Mutating a nanobody against a bacterial Panacea domain protein

The target was a bacterial antitoxin SocA-like Panacea domain-containing protein.

Target sequence: MYTAVDLSKYIVNKCVADGHPISNLQLQKILYYIQVEFLKQGKTAFTDQIEAWQFGPVVPNAYYYFCGFGAMRITEQYDGAAQPLAEDIDSIDNIVQEKSTMNPWQVVADTHRPGGAWESIYRDGEGNHQVIPLAVMRKLG

Starting nanobody, numbered sequentially along the chain: QVQLQESGGGLVQPGGSLRLSCAASGSTSSILAMGWYRQPPGKQREWVATIPIFGNPDYADSVKGRFAISRDNAKNTVYLQMNDLKPEDTAVYYCNAIETGATSWGQGTQVTVSS

Structure prediction before any mutation:
């Protein structure tokens, strides 16, 4: 179990070290897919809530932590990053590597799929900024 | 722990204005953003506006151009200036504070827009 901010610091630091810094938009999608993956394993990566926003799922606690970069890539490295457990690190790193190298709009489109968790809550804007429940993510994510 | 207190709600005629305030107290150094949600009668709570500590405020489409969110960091207080109010703006308005590891909510203040 991690906090979303501490996990975000790990992700950002890894991406900078790998030479592929990511934007806040990309970070939010990576956090979402990590949580979905952990839910498939019968656990959670973090307890921070995920909300349905216009451009896909967002973890507001992490989003606002990094929003000073605007749309720019996050190029700083952070102290106090999570130290993923040995049992978690492959799941986290695989998702980070896969999603950080994709076209960000393709990742957004993937989260917008019909019948998916985001669409079921966002409902063409009626659910903007509403929480996506863990049960919905487990079932439809 | 952050405690939030809203004030400034009331009854106003259509086209009128109100200014809501939300004062934060307690462990306020963890606050990353503050914002406003509202719950209209018989509807789900909906997002209105958010102002981060760093960066620009953001607004729901239904209030853009009419509402303005601002903050006074010295007082740990956030304001929502609501102009050109319409009956559909009638709701209980809730302040929230988004923190590094938590989200805190106020108890709400009633805004009624009635002719």
């Amino acid at each position: 179990m991690y906090t979303a901010v501490d996990l975000s610091k790990y992700i950002v630091n890894k991406c900078v070290a790998d030479g592929h810094p990511i934007s806040n938009l990309q970070l939010q999608k990576i956090l979402y897919y990590i949580q979905v993956e952990f839910l498939k394993q019968g656990k959670t990566a973090f307890t921070d809530q995920i909300e349905a926003w216009q451009f896909g799922p967002v973890v507001p606690n992490a989003y606002y932590y990094f929003c000073g970069f605007g749309a720019m890539r996050i190029t700083e490295q952070y102290d106090g990053a999570a130290q993923p457990l040995a049992e978690d690190i492959d799941s986290i790193d695989n998702i980070v590597q896969e999603k950080s190298t994709m076209n960000p709009w393709q990742v957004v489109a993937d989260t917008h799929r019909p019948g998916g968790a985001w669409e079921s809550i966002y409902r063409d804007g009626e659910g903007n900024h509403q929480v996506i429940p863990l049960a919905v993510m487990r079932k439809l994510g | 722990q952050v405690q939030l207190q809203e004030s400034g709600g009331g009854l106003v005629q259509p086209g009128g204005s109100l200014r809501l305030s939300c004062a934060a107290s307690g462990s306020t150094s963890s606050i990353l953003a503050m914002g406003w949600y509202r719950q209209p009668p018989g509807k789900q709570r909906e997002w209105v506006a958010t102002i981060p500590i760093f960066g620009n405020p953001d607004y729901a489409d239904s209030v853009k151009g009419r509402f303005a969110i601002s903050r006074d960091n010295a007082k740990n207080t956030v304001y929502l200036q609501m102009n050109d109010l319409k009956p559909e703006d009638t709701a209980v308005y809730y302040c929230n504070a988004i923190e590094t590891g938590a989200t805190s909510w106020g108890q709400g203040t009633q805004v009624t827009v009635s002719s």

All structures and outcomes described here were computed, so they are predictions that no measurement has verified.

Round 1. The nanobody mutations A33I in CDR1 and T50V in CDR2 were together predicted to be harmful. Both original residues had rested against the target's Y64, and the variant could not be placed on the target with confidence. Isoleucine added bulk and valine removed a hydroxyl, and either might have disturbed that fit. The starting design was kept.

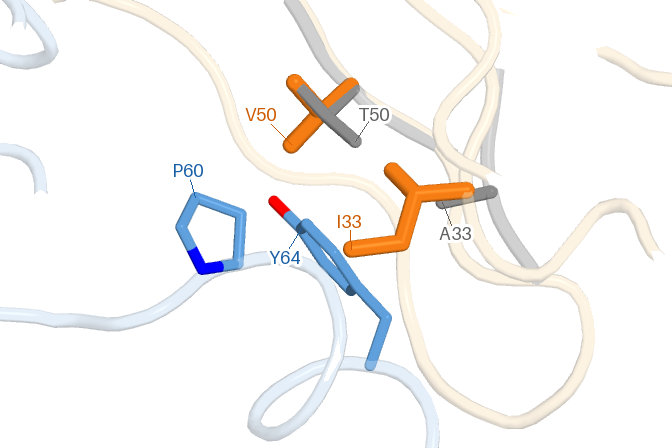
T50V and A33I near target P60 and Y64, with the variant laid onto the earlier design's pose, old side chains in gray, new ones in orange and target residues in blue. Throughout, dashed lines are the polar contacts of just the one model drawn; some don't hold up in repeat predictions, and the text doesn't count them.

Round 2. Next came P52A in CDR2 with T103A in CDR3, a pair predicted to be harmful. P52 had leaned on the target's Y64, while T103 had only grazed its N61. With the two alanines, no reliable binding arrangement emerged. Losing proline's rigid, nonpolar ring was a plausible cause, though it was not tested alone.

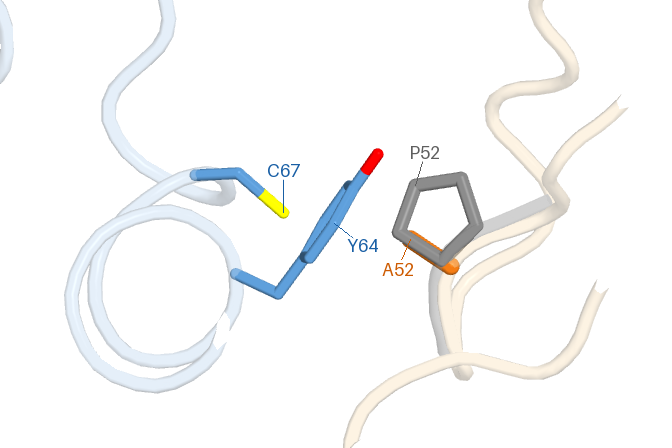
P52A beside target Y64 and C67.

Round 3. On its own, A33S was predicted to be harmful. Alanine's methyl group had lain against the target's Y64, and with serine the placement of the nanobody became uncertain. Serine is only a little larger, but its hydroxyl may have been unwelcome in a snug, nonpolar contact.

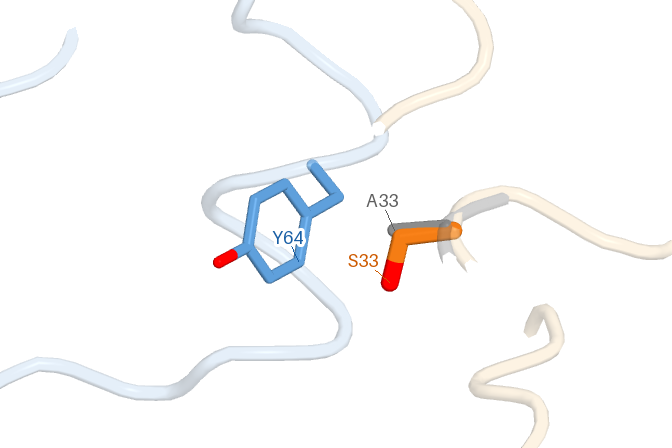
A33S beside target Y64.

Round 4. The CDR3 mutation G101S was predicted to be very helpful and gave a new best design so far. Glycine had brushed the target's D48 and N61, and serine brushed only D48, so the contacts did not explain the gain. Glycine allows a backbone unusual freedom, and serine may have steadied the loop.

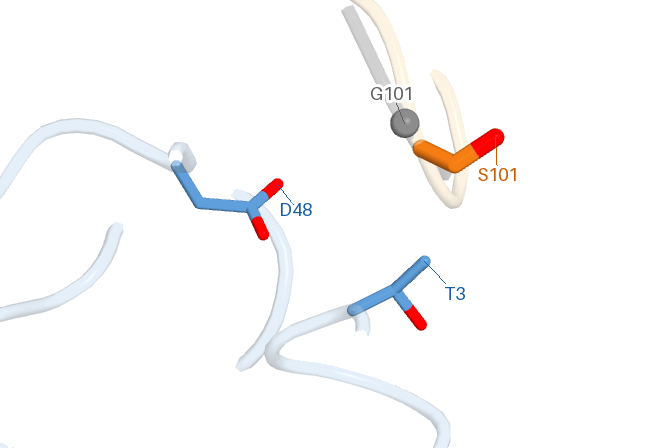
G101S with target T3 and D48.

Round 5. Combining T50D with S101T was predicted to be harmful, and the pair was dropped. D50 formed a hydrogen bond to the target's Y64, where threonine had simply nestled against it, and T101 lay against the target's T3 instead of grazing D48. In CDR3, E99 and A102 lost their backbone hydrogen bonds to target N61, while T100 gained one. The new bonds may not have repaid the loop's rearrangement or the cost of partly burying a charge.

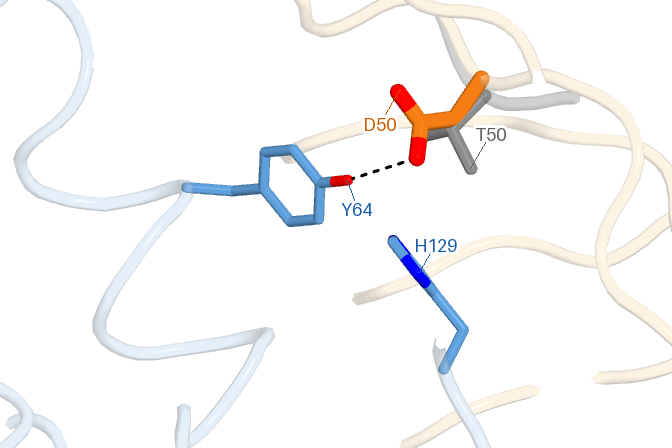
T50D with target Y64 and H129.

Round 6. P57T, in CDR2, was predicted to be harmful. Neither residue kept up any contact with the target, so the interface offered no explanation. Proline restricts the backbone and might have helped hold the loop in shape.

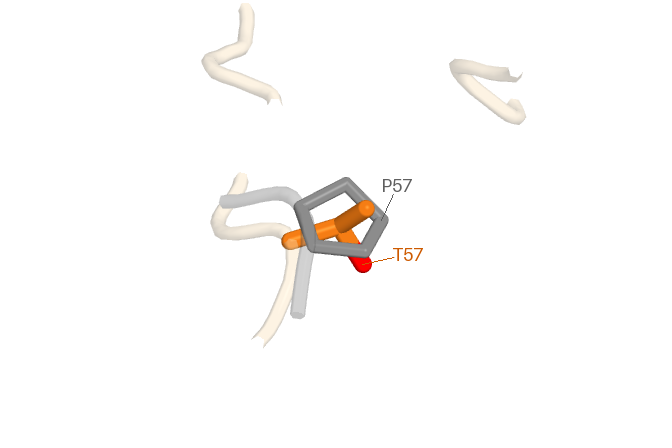
P57T, with no target residue close enough to be drawn.

Round 7. L32R in CDR1 and T103V in CDR3 were predicted to be helpful together, and both entered the best design so far. Like leucine, R32 lay against the target's Y64 and Y65; like threonine, V103 only skimmed its N61. The partners were therefore unchanged. Arginine's flat, charged tip can interact favorably with aromatic rings, but this round could not divide the credit between the mutations.

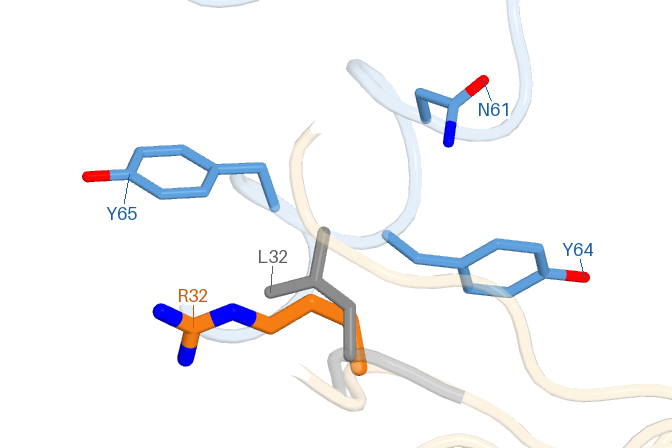
L32R with target N61, Y64 and Y65.

Round 8. For S101G with V103I, the prediction was very harmful. S101 had by then been lightly touching the target's D48 and N61, and V103 its N61, but the variant had no dependable position on the target. Since the mutation at 101 undid the large gain of round 4, glycine was the likelier cause, although the bulkier isoleucine could have contributed.

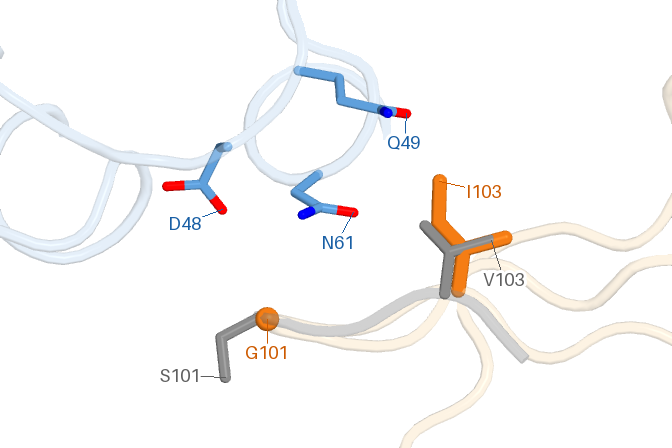
S101G and V103I with target D48, Q49 and N61.

Round 9. Two CDR3 mutations, I98Y and A102T, were predicted to be helpful and were carried into the best design so far. I98 had sat against the target's P60, N61 and Y64. Y98 kept P60 and Y64 and added a hydrogen bond to target E51, as suits a ring tipped with a hydroxyl. T102 merely grazed N61, giving up alanine's backbone hydrogen bond.

In the nanobody's framework, Y37 gained a hydrogen bond to the backbone of target H129, and W47 settled against target N128. Meanwhile, the nanobody's T100 lost a contact it had acquired with target Y65. Tyrosine's reach was an appealing explanation for the gain, but neither mutation was tried alone.

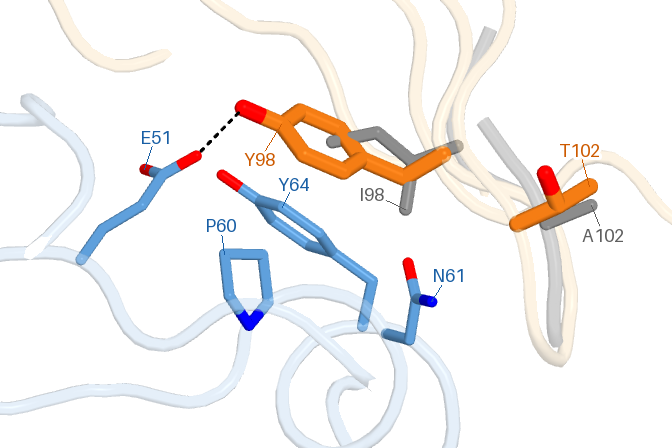
I98Y and A102T with target E51, P60, N61 and Y64.

Round 10. E99S with S101F, both in CDR3, was predicted to be harmful. Position 99 made only slight contact with the target's N61, before and after. S101, however, now had a backbone hydrogen bond to N61, and F101 lay against the target's T3 instead. The large ring may have pulled the loop out of place, though an effect of removing glutamate's charge could not be excluded.

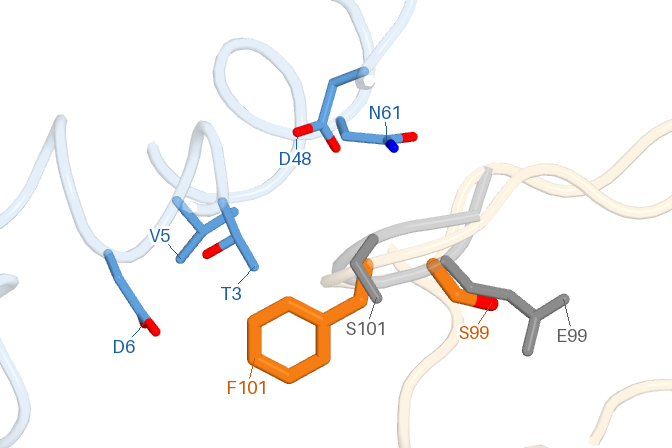
S101F and E99S with target T3, V5, D6, D48 and N61.

Round 11. The single reversion R32L was predicted to be very harmful. Leucine still lay against the target's Y64 and Y65, but the nanobody's Y37 lost its hydrogen bond to the backbone of target H129. This round isolated the value of R32 in the best design so far. It suggested that arginine did more than cover the tyrosines, perhaps seating the whole nanobody so that a framework contact could form.

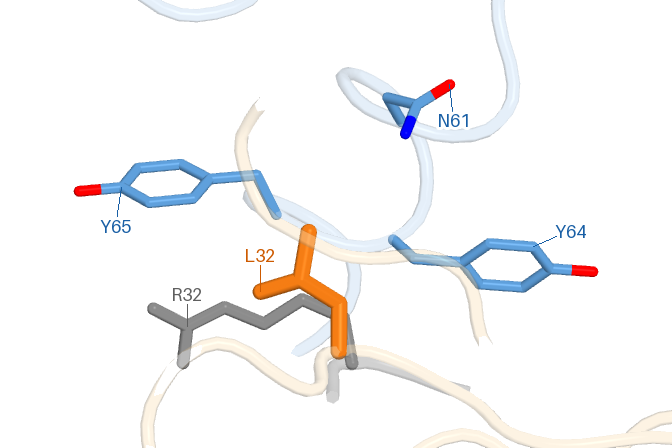
R32L with target N61, Y64 and Y65.

Round 12. F54I, in CDR2, was predicted to be harmless, with about the same result as the best design so far, which kept F54. Both side chains rested on the target's G68. Glycine leaves the surface of a helix open, and either hydrophobic residue could apparently cover it.

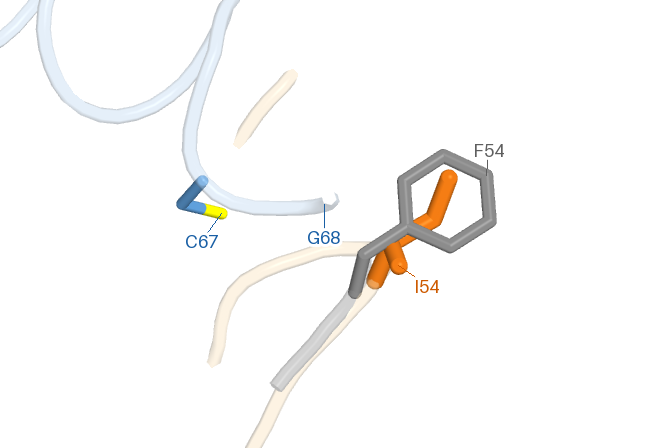
F54I beside target C67 and G68.

Round 13. Pairing A33I with T100R in CDR3 was predicted to be very harmful. A33 had touched the target's Y64 and T100 its V5, and the variant could not be positioned reliably. Isoleucine may have crowded the tyrosine, and a long, charged arginine may have suited the small, nonpolar valine poorly. Their effects could not be separated.

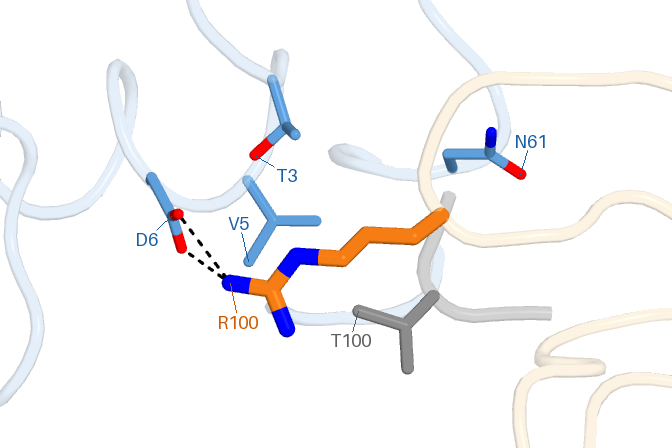
T100R with target T3, V5, D6 and N61.

Round 14. A33V alone was predicted to be very harmful. Alanine's contact with the target's Y64 gave way to an uncertain arrangement of the two proteins. Valine is nonpolar, so polarity could not be the whole story at this position. Taken with the serine and isoleucine variants, the result suggested room for little more than a methyl group.

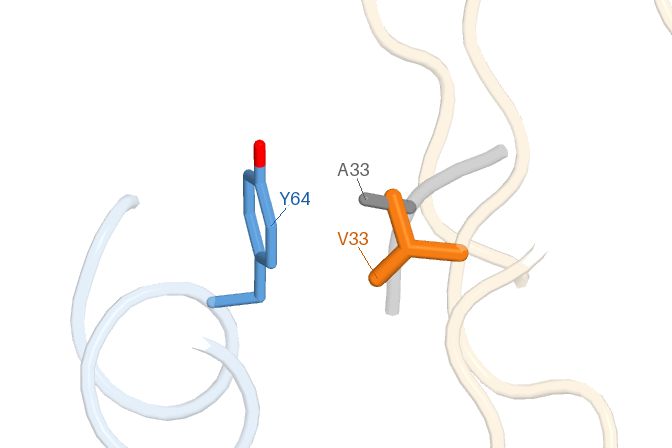
A33V beside target Y64.

Round 15. R32K and S101T, made together, were predicted to be very harmful. K32 still lay along the target's Y64 and Y65, keeping the positive charge but lacking arginine's flat tip. T101 exchanged serine's backbone hydrogen bond to target N61 for contact with target T3, the same partner it had found in round 5. Either change could have been responsible, so lysine's own effect remained unknown.

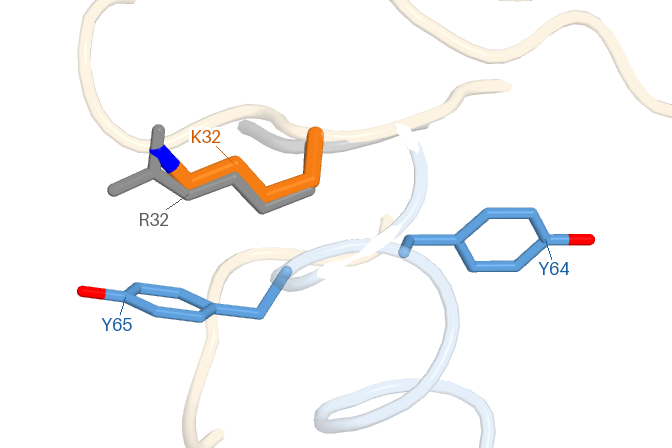
R32K with target Y64 and Y65.

Round 16. By itself, S101A was predicted to be harmful. The backbone hydrogen bond to the target's N61 disappeared, leaving alanine in faint contact with D48 and N61. Alanine has the same backbone groups as serine, so the missing hydroxyl presumably acted indirectly, perhaps by shaping the loop. Serine's combination of small size and polarity seemed to matter.

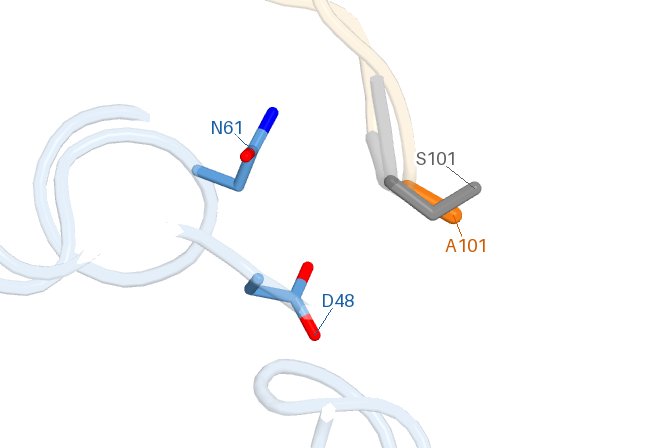
S101A with target D48 and N61.

Round 17. The aromatic pair A33W and T100Y was predicted to be very harmful. Where the smaller residues had met the target's Y64 and V5, respectively, no trustworthy interface could be modelled. Tryptophan probably overfilled a space that had not accepted even valine, so the round said little about tyrosine at 100.

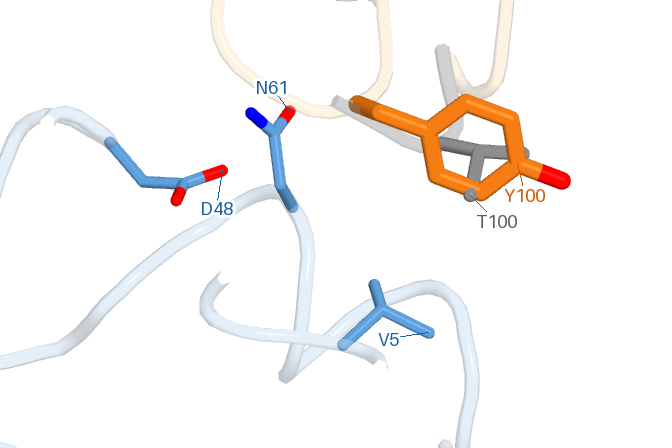
T100Y with target V5, D48 and N61.

Round 18. In CDR2, T50I with P52Q was predicted to be very harmful. T50 had rested against the target's Y64, and P52 against both Y64 and C67; after the mutations, the nanobody's placement was in doubt. Added bulk at 50 or the loss of proline's ring at 52 could each have spoiled the fit around the tyrosine.

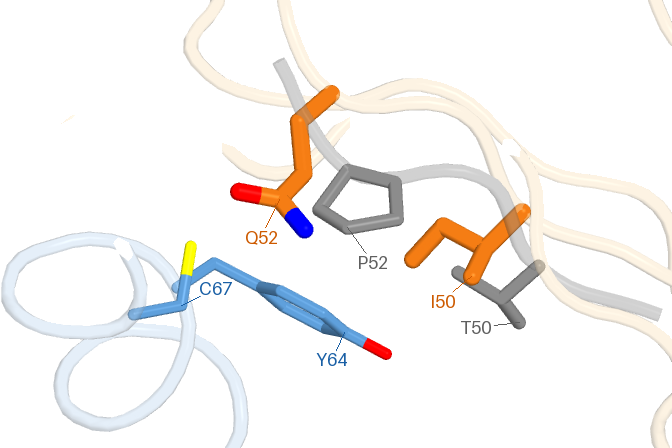
P52Q and T50I with target Y64 and C67.

The best design overall was the one from round 9, carrying L32R, I98Y, G101S, A102T and T103V. It was predicted to be far better than the start, and its interface was modelled with confidence.

Final nanobody: QVQLQESGGGLVQPGGSLRLSCAASGSTSSIRAMGWYRQPPGKQREWVATIPIFGNPDYADSVKGRFAISRDNAKNTVYLQMNDLKPEDTAVYYCNAYETSTVSWGQGTQVTVSS

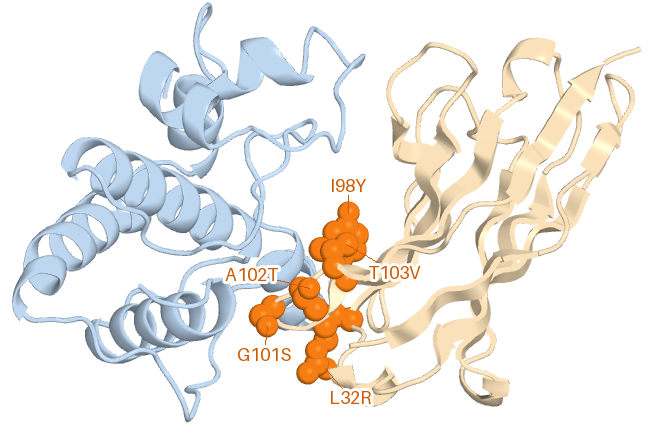
The whole final complex, with the target in pale blue, the nanobody in pale orange and the side chains that differ from the start as orange spheres.

So what did this target want from a binder? The predictions favored a close fit around its helical Y64, which was surrounded by the nanobody's R32, A33, T50, P52 and Y98. They preferred arginine to leucine at 32, against target Y64 and Y65, and alanine to every larger residue tried at 33. Compact threonine and proline were favored at 50 and 52, although these were only ever changed alongside other mutations. At 54, either phenylalanine or isoleucine served to cover target G68.

In CDR3, the predictions favored small, polar serine at 101, with its backbone bonded to target N61. The favored loop also had T100 against target V5 and a tyrosine at 98 that lay on target P60 and Y64 while bonding to E51, though neither was tested in isolation. The framework completed the interface, with Y37, Q44, R45 and W47 meeting the target's loop from N128 to Q130, where Y37, Q44 and the backbone of R45 supplied hydrogen bonds. Those positions were never varied.

The predictions argued against enlarging position 33, returning to leucine at 32, putting glycine or alanine at 101, and replacing P57 with threonine, even though that proline made no lasting contact. They also disfavored every variant in which a bulkier residue at 101 leaned toward target T3.